# Interface edits in a minibinder against a DUF4878 protein

The target is a DUF4878 domain-containing protein from Methanofollis fontis.

Target sequence: MNEDAIWDLLSADAQSKESKDSIYNTIYGIYSQGTKPYDYEITNIDETGAKAIVYVSIKSKVQGYKITSDLEVPFVFEDETWKIDDFVVLI

Starting binder sequence: SPKVKIKGKLSPAGKKIVKTASRIMDILVDEDEEEEEEDGGIPPEKVKKLIEKLQKRFAKKGKLLTLKNIAKGIKKLRAQ

Backbone model:
């Protein structure tokens, strides 16, 4: 898991709520308990000015059970690039 | 892109946003198959009903059901 790469994709507001260690611990904690995303599909996007929401369908194995779930990834335009505005929604 | 199934045209900004979303998802998703064939001992029907119940509960709150919530629910089911 590369928390450095995730960190660089976060907005300033998202970074204010996290650290590289908190990102690592969140992801490692989920994976070590048998949750493994194995496929995804980006299905929609809603843009509103300097903000957007990307809709993702995720296939995961959760403690041996295959499930499909939905994710909404918020974005904000910041420092001339689009950044993810909340890390917690990725999990 | 095979992972992007958005209908219609993307704006120039939308293309950049989707590209960034793909980058984060590629980091989080491990396509390597390492799954053991072992079930967790809970009948799949019970897990399906749990997920349906959680989806209804979260929908009433206007919230999206996350992988973290699903994993917690399965843990509670095992602890019974």
């Amino acid at each position: 898991m590369n928390e450095d790469a995730i960190w660089d994709l976060l907005s300033a507001d998202a970074q204010s709520k996290e650290s590289k260690d908190s990102i690592y611990n969140t992801i490692y904690g989920i994976y070590s308990q048998g949750t493994k995303p194995y496929d995804y599909e980006i299905t929609n996007i809603d843009e509103t000015g300097a903000k957007a929401i990307v809709y993702v369908s995720i296939k995961s194995k959760v403690q041996g059970y295959k499930i499909t779930s939905d994710l909404e990834v918020p974005f904000v335009f910041e420092d001339e690039t689009w950044k993810i505005d909340d890390f917690v929604v990725l999990i | 892109s095979p992972k992007v199934k958005i209908k219609g045209k993307l704006s120039p900004a939308g293309k950049k946003i989707v590209k960034t979303a793909s980058r984060i998802m590629d980091i989080l998703v491990d396509e390597d198959e390492e799954e053991e064939e072992e079930d967790g001992g809970i009948p799949p029907e019970k897990v399906k009903k749990l997920i349906e119940k959680l989806q209804k509960r979260f929908a009433k709150k206007g919230k999206l059901l996350t992988l973290k919530n699903i994993a917690k629910g399965i843990k509670k089911l095992r602890a019974q």

All structures and effects on binding described here come from computational prediction, not from experiment.

## The target strand around Y40

Step 1 applies K3M/S22K/V29I/L64T to the starting binder. Binder K3 forms a salt bridge with target D39, the S22 backbone hydrogen-bonds to target Y40, V29 lies along target P37 to Y40, and L64 covers target D70 to E72. Predicted affinity is about the same, and the starting design remains the running best. Binder I29 keeps the valine's partners, while M3 loses the salt bridge but retains its backbone hydrogen bond to target I42, suggesting that the charge pair is dispensable.

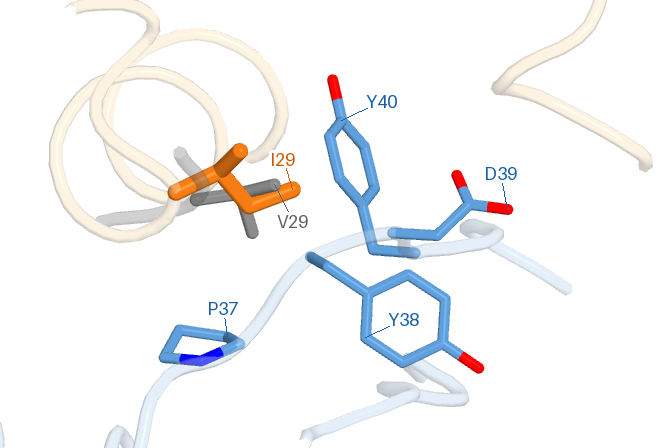
V29I beside target P37, Y38, D39 and Y40, with the old side chain in gray, the new one in orange and target residues in blue. In every panel, a dashed line is a polar contact in that particular model; the discussion ignores those that don't recur across predictions.

Step 2 tests K3E/E35D/T66P/R78F. Besides the K3 salt bridge, this involves binder T66, which rests on target I91, and R78, which hydrogen-bonds to both the backbone and side chain of target Q63. The variant underperforms in silico and is dropped. Binder P66 and F78 make no lasting contact, and E3 cannot pair with the acidic target D39. Any of these losses may contribute.

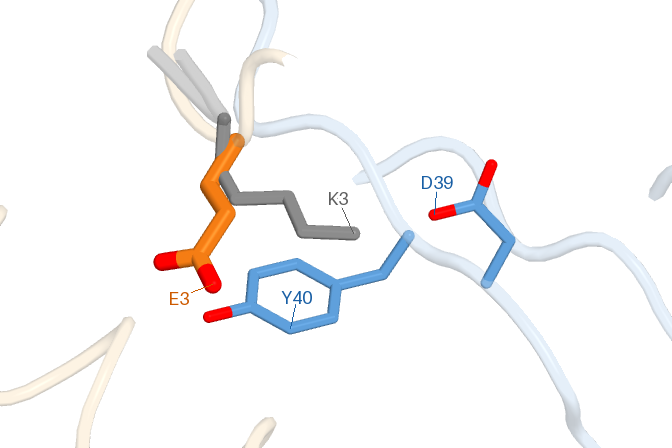
K3E with target D39 and Y40.

In step 3, the edits are G14H/S22L/L28F/V29N. Binder G14 grazes target I45 and E47, L28 sits against target I27 and L90, and S22 and V29 both meet target Y40. The set is predicted to destabilize the complex severely and is discarded. No reliable pose emerges, so new contacts cannot be assigned. Crowding from the enlarged side chains and loss of the valine's nonpolar surface are possible causes.

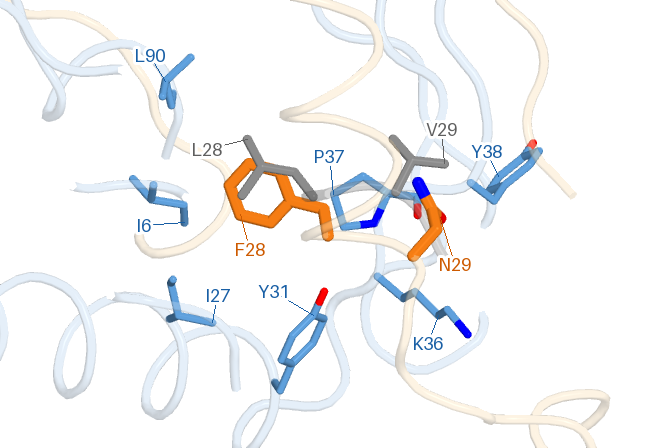
L28F and V29N among target residues including I27, Y31, P37, Y38 and L90.

## Target Y65 and the W82 patch

Step 4 introduces E34D/D39Y/V47Q/K75I. Binder E34 and D39 have no steady partners, whereas V47 touches target Y65 and K75 touches target Q33. The variant is predicted to bind about as well as the running best, which stays in place. Binder Q47 hydrogen-bonds to the backbone of target K66, and I75 shifts to target Q63, so new contacts may simply offset old ones.

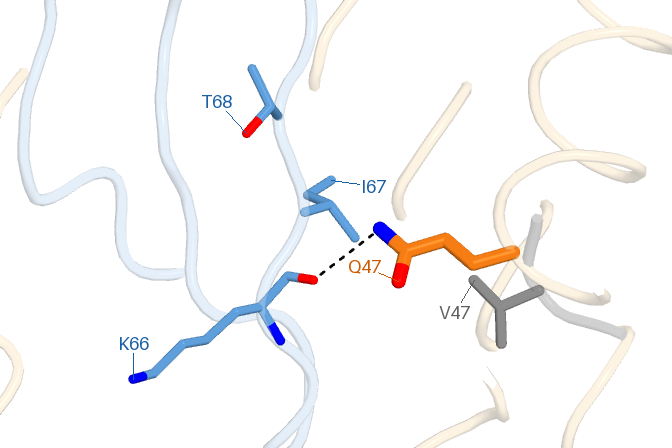
V47Q near target K66, I67 and T68, with the old binder superimposed on the new pose.

Step 5 combines K5E/A13G/G14L. Binder K5 lies against target E41, A13 against target W82, and G14 close to target I45. Predicted affinity is lower, and the edits are not kept. Although binder L14 reaches target I45 and E47, E5 places a negative charge beside target E41, and G13 nearly loses target W82. Charge repulsion and a helix loosened by glycine are both plausible explanations.

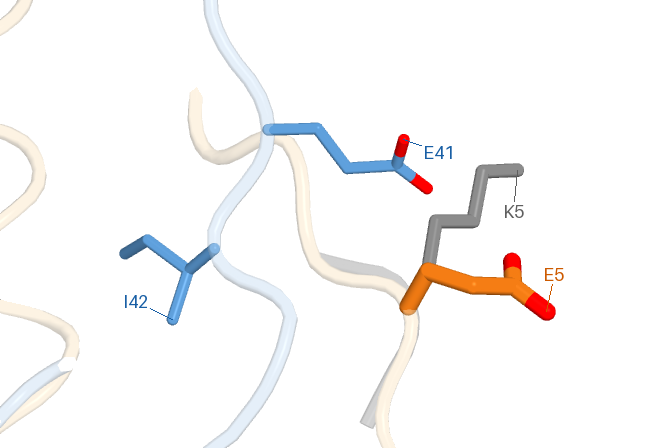
K5E next to target E41 and I42.

Step 6 makes V4M/S11A/I17R/R78L. Binder I17 nestles against target I45, F75 and W82, while S11 and R78 hydrogen-bond to target E47 and Q63, respectively. This design is predicted to bind far worse and is set aside. Its placement on the target is too uncertain to interpret. Forcing a charged arginine into a hydrophobic patch is probably costly, but the removal of hydrogen-bonding side chains could also matter.

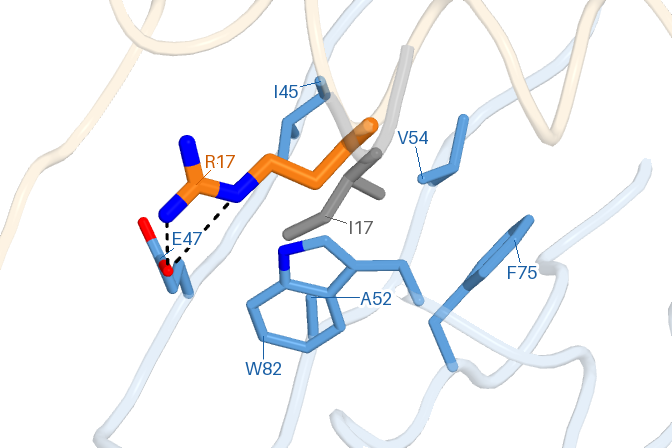
I17R with target residues including I45, V54, F75 and W82.

## Binder helix 1 and the contacting loops

Step 7 tries I6V/S11G/L64R. Binder I6 spans target I42 to I45, S11 bonds to target E47, and L64 lies over target D70 to E72. Predicted affinity is essentially unchanged, so the running best stands. Binder V6 touches only target I42 and N44, G11 loses the hydrogen bond, and R64 retains only target L71. These loop contacts appear to tolerate trimming, perhaps helped by new packing between binder V18 and target I45.

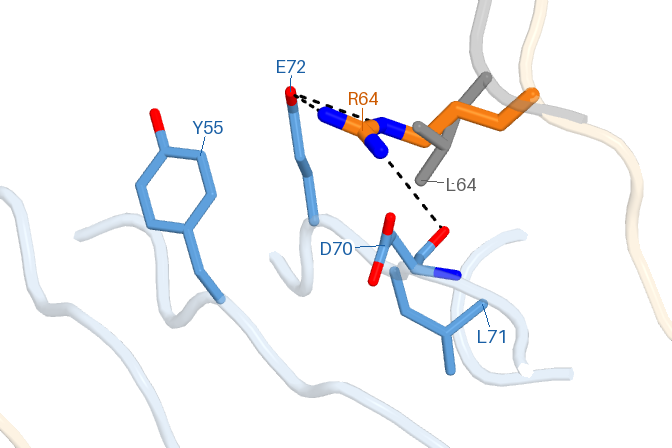
L64R alongside target Y55, D70, L71 and E72.

Step 8 consists of I27V/E36D/D39Y/L64A. Binder I27 contacts target A5 and I6, E36 brushes target K61, and L64 covers the strand around target L71. In silico, the variant performs on a par with the running best and is not adopted. Binder V27 meets target N2 and I6, D36 forms a salt bridge with target K61, and Y39 reaches target G34. These gains may balance the packing that A64 gives up.

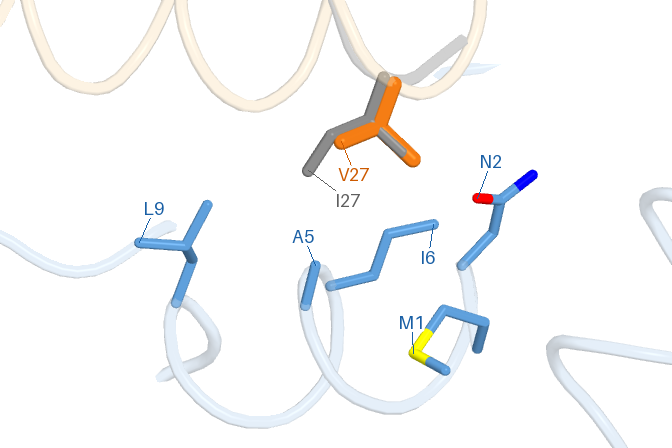
I27V with target M1, N2, A5, I6 and L9.

For step 9, the edits are I6V/V18A/T20I/I42L. Binder I6 runs along target I42 to I45, T20 touches target F75, and the backbone of binder I42 bonds to target Y65. The predicted stability of the complex hardly changes, and the starting design is retained. Binder I20 adds contact with target W82, while V6 covers less of the strand and L42 loses the backbone bond, possibly an even trade.

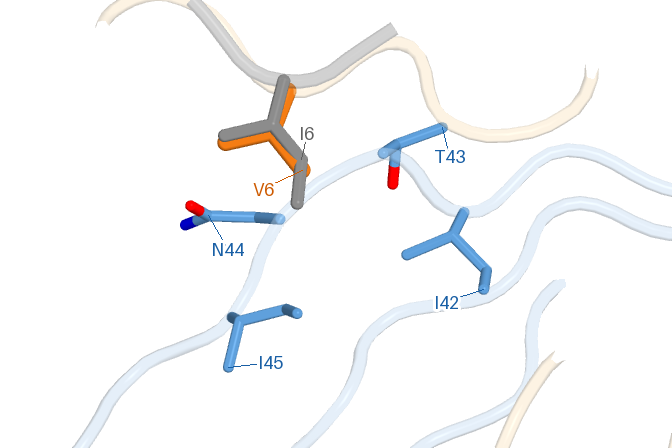
I6V against target I42, T43, N44 and I45.

Step 10 tests I6V/I24M/L64Q. Binder I24 sits among target I6, L9, I84 and L90, while binder I6 and L64 lie on the strands around target N44 and L71. The combination is predicted to stabilize the complex and becomes the running best. Binder M24 keeps target I84 and L90 but exchanges the other partners for target V73 and F87. Binder Q64 hydrogen-bonds to the backbone of target E72 and touches target V89. Flexible, unbranched methionine may fit this hydrophobic surface better, and glutamine offers a bond that a leucine side chain cannot make. I6V has already appeared in neutral variants, which points toward the other edits without isolating either.

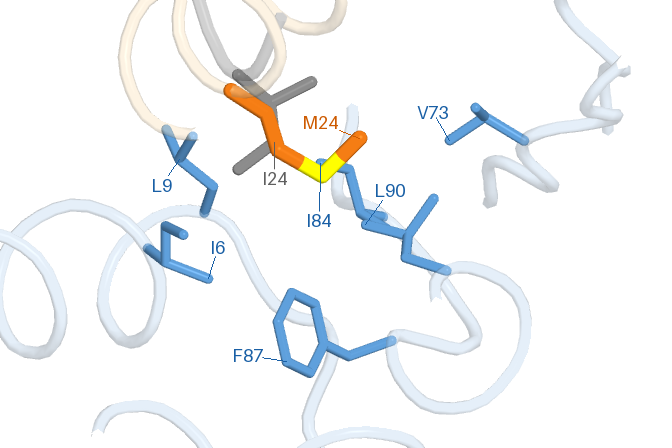
I24M among target I6, L9, V73, I84, F87 and L90.

Step 11 adds V18A/D30E/E31P/K75A to that design. Binder V18 touches target I42, D30 forms a salt bridge with target K36, E31 sits near the like-charged target D39, and K75 now contacts target Q63. The result underperforms in silico and is not carried forward. Binder P31 removes the charge conflict, but E30 loses the salt bridge and A18 barely reaches the target. That bridge also disappears in neutral variants, so reduced packing or a backbone constrained by proline may matter more.

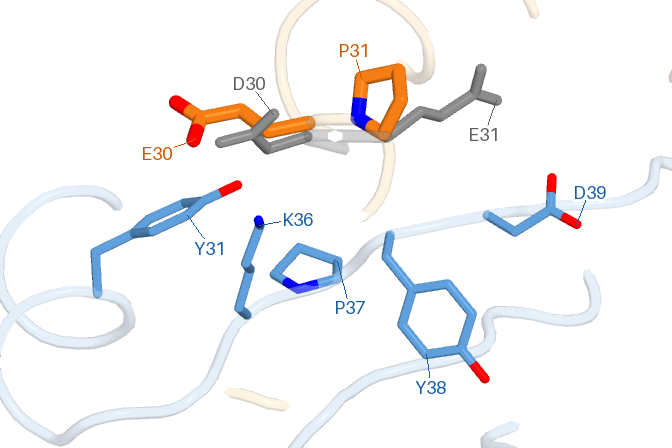
D30E and E31P near target Y31, K36, P37, Y38 and D39.

Step 12 applies I17Q/V18I/K68H/I70L. Binder I17 occupies the patch of target I45, F75 and W82, with V18 on target I42, K68 on target Q33, and I70 on target V62 and I67. Predicted affinity is lower, leaving the running best unchanged. The new residues keep all those partners, and Q17 adds target A52, so the contacts alone do not explain the result. Burying a polar amide among nonpolar groups may carry a penalty.

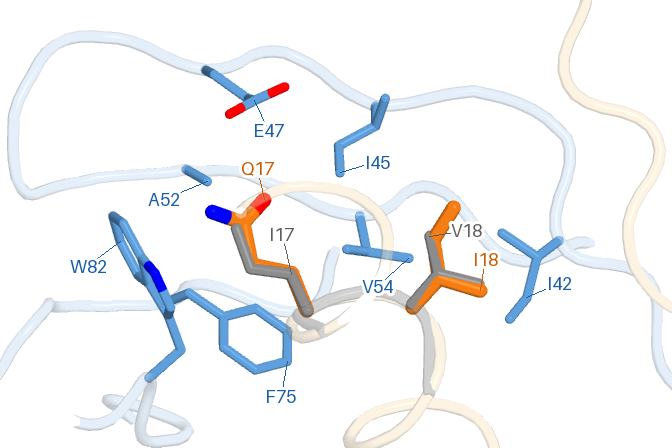
I17Q and V18I with target residues including I42, I45, A52, F75 and W82.

## Binder helices 3 and 1

In step 13, the binder receives E37D/L67W/A71Q. Its E37 touches target K61, L67 fits against target T35, P37 and S60, and A71 lightly contacts the area around target Q33. The variant is predicted to bind worse and is dropped. Binder W67 keeps target T35 but trades the other partners for target I91, Q71 meets target Q33, and D37 disengages. Contacts with target Y65 are also lost, suggesting that the added bulk displaces neighboring parts of the binder.

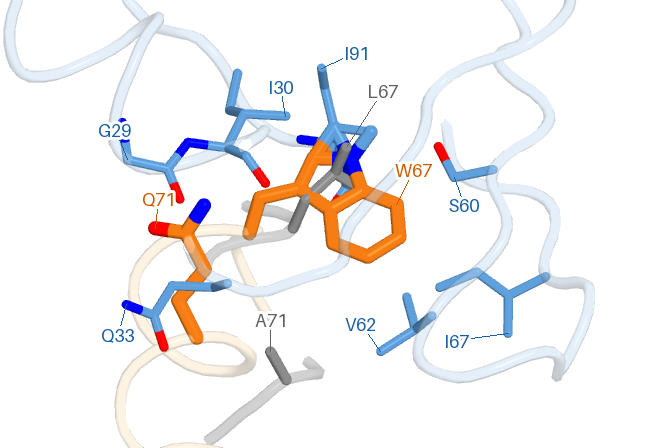
L67W and A71Q beside target residues including Q33, S60, V62 and I91.

Step 14 examines I17L/E38L/P44A. Binder I17 rests on target I45, F75 and W82, while E38 and P44 only skim target G64 and Y65. These edits are predicted to destabilize the complex and are not retained. Binder L17 adds target A52 and V54, and L38 settles on target G64. However, binder A13 loses its packing on target W82, and T20 leaves target L9 and I84. Leucine's different branching may shift helix 1, although its effect is not isolated.

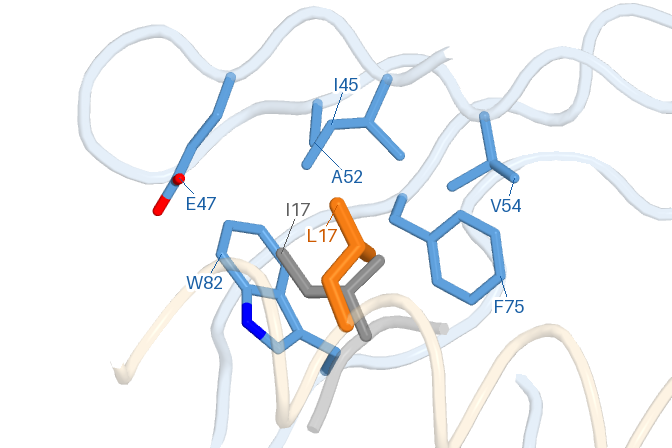
I17L surrounded by target I45, E47, A52, V54, F75 and W82.

Step 15 brings E37D/I42Y/L67N/K75S. Binder E37 contacts target K61, the I42 backbone bonds to target Y65, L67 meets target T35, P37 and S60, and K75 lies on target Q63. Predicted affinity stays roughly level, and the running best is kept. Binder N67 and S75 hydrogen-bond to target S60 and Q63, respectively, and Y42 leans on target K66. This partly polar surface seems to accept small polar side chains.

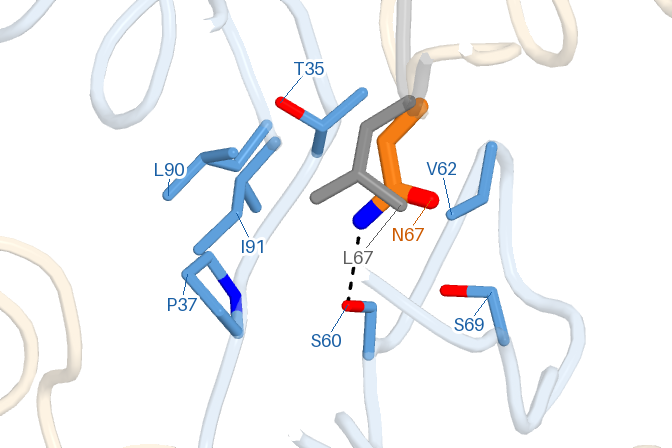
L67N with target residues including T35, P37, S60, V62 and I91.

## The binder's N-terminal loop and helical contacts

Step 16 introduces G8K/K16A/P44K/Q55K. Binder G8, K16 and Q55 lack consistent target contacts, and P44 only grazes target Y65. The variant outperforms the running best in silico and replaces it. Binder K8 lies against target I45 and hydrogen-bonds to its backbone, K44 rests on target Y65, K55 just reaches target D70, and A16 remains free. Long lysine side chains probably extend the interface, and their charge may complement nearby acidic target residues. No single edit can be given the credit.

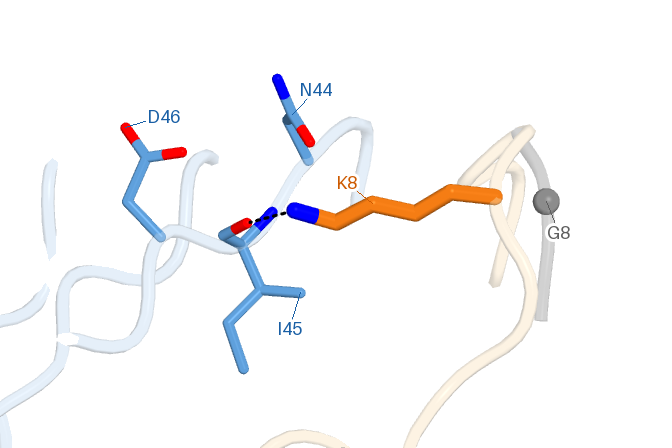
G8K beside target N44, I45 and D46.

Step 17 makes K3R/E36K/I51V/R78W in the updated design. Binder K3 pairs with target D39, E36 brushes target K61, I51 touches target I67, and R78 hydrogen-bonds to target Q63. Predicted affinity is much lower, and the edits are discarded. Binder R3 and V51 preserve their contacts, whereas K36 and W78 have no steady partner. Loss of the bonds to target Q63 is a likely contributor, consistent with steps 2 and 6.

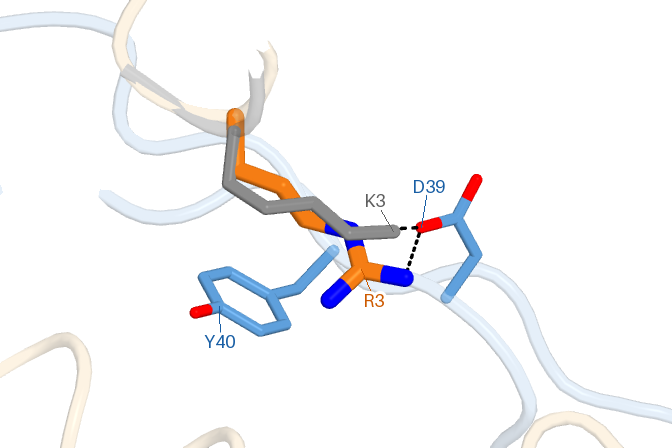
K3R with target D39 and Y40.

Step 18 tests V6I/I17A/L28F/Q64I. Binder V6 touches target I42 and N44, I17 fills the patch at target I45, L28 now only skims the area around target I27, and Q64 bonds to the backbone of target E72. The design is predicted to bind worse and is not kept. Binder I6 regains its original contacts, and F28 engages target I6, I27, F87 and I91. Yet A17 no longer reaches target I45 and I64 loses the hydrogen bond, which may outweigh the added packing.

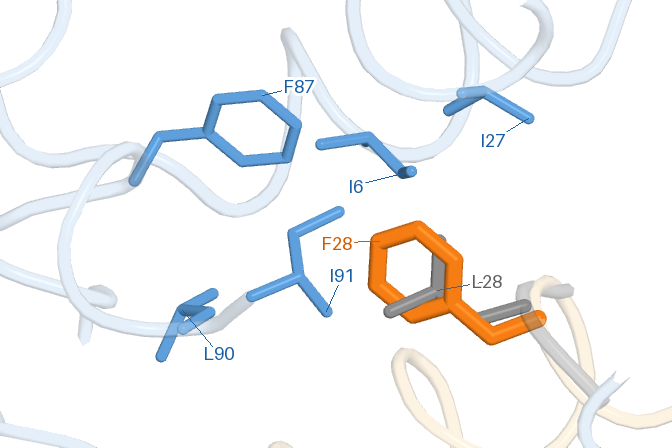
L28F among target I6, I27, F87, L90 and I91.

## The whole interface

The best design overall comes from step 16 and carries I6V/G8K/K16A/I24M/P44K/Q55K/L64Q. It is predicted to bind far better than the starting binder.

Final binder sequence: SPKVKVKKKLSPAGKAIVKTASRMMDILVDEDEEEEEEDGGIPKEKVKKLIEKLKKRFAKKGKQLTLKNIAKGIKKLRAQ

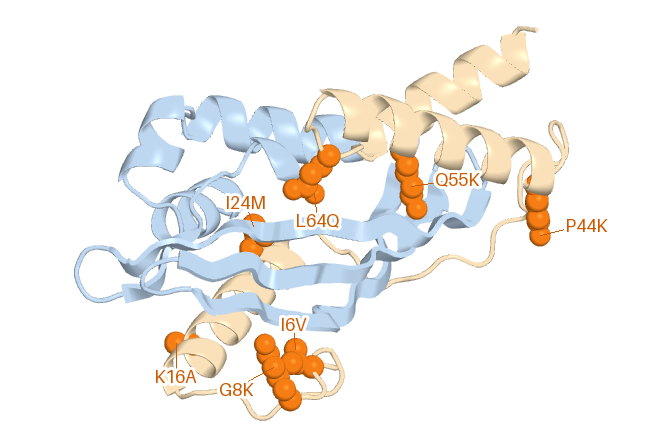
The final complex, with the target in pale blue, the binder in pale orange and side chains that differ from the start as orange spheres.

The predictions favor a largely nonpolar face on binder helix 1: I17 against target I45, F75 and W82, A21 against target V54 and F75, M24 against target V73, I84 and L90, and M25 against target Y40, V56 and I58. Around this core, binder K3 and K5 pair backbone to backbone with target I42, and I70 and I74 cover target V62. Long polar side chains are favored at the edges, with binder R78 bonding to target Q63, Q64 to target E72 and K8 to target I45, and with K44 resting on target Y65.

Because edits always come in groups, the cautions are inferences. Every variant that replaces binder I17 or R78, enlarges G14 or includes L28F has lower predicted affinity. The predictions also argue against acidic residues at binder positions 3 and 5, which face target D39 and E41, and against tryptophan at binder position 67, where the smaller leucine or asparagine appears to fit.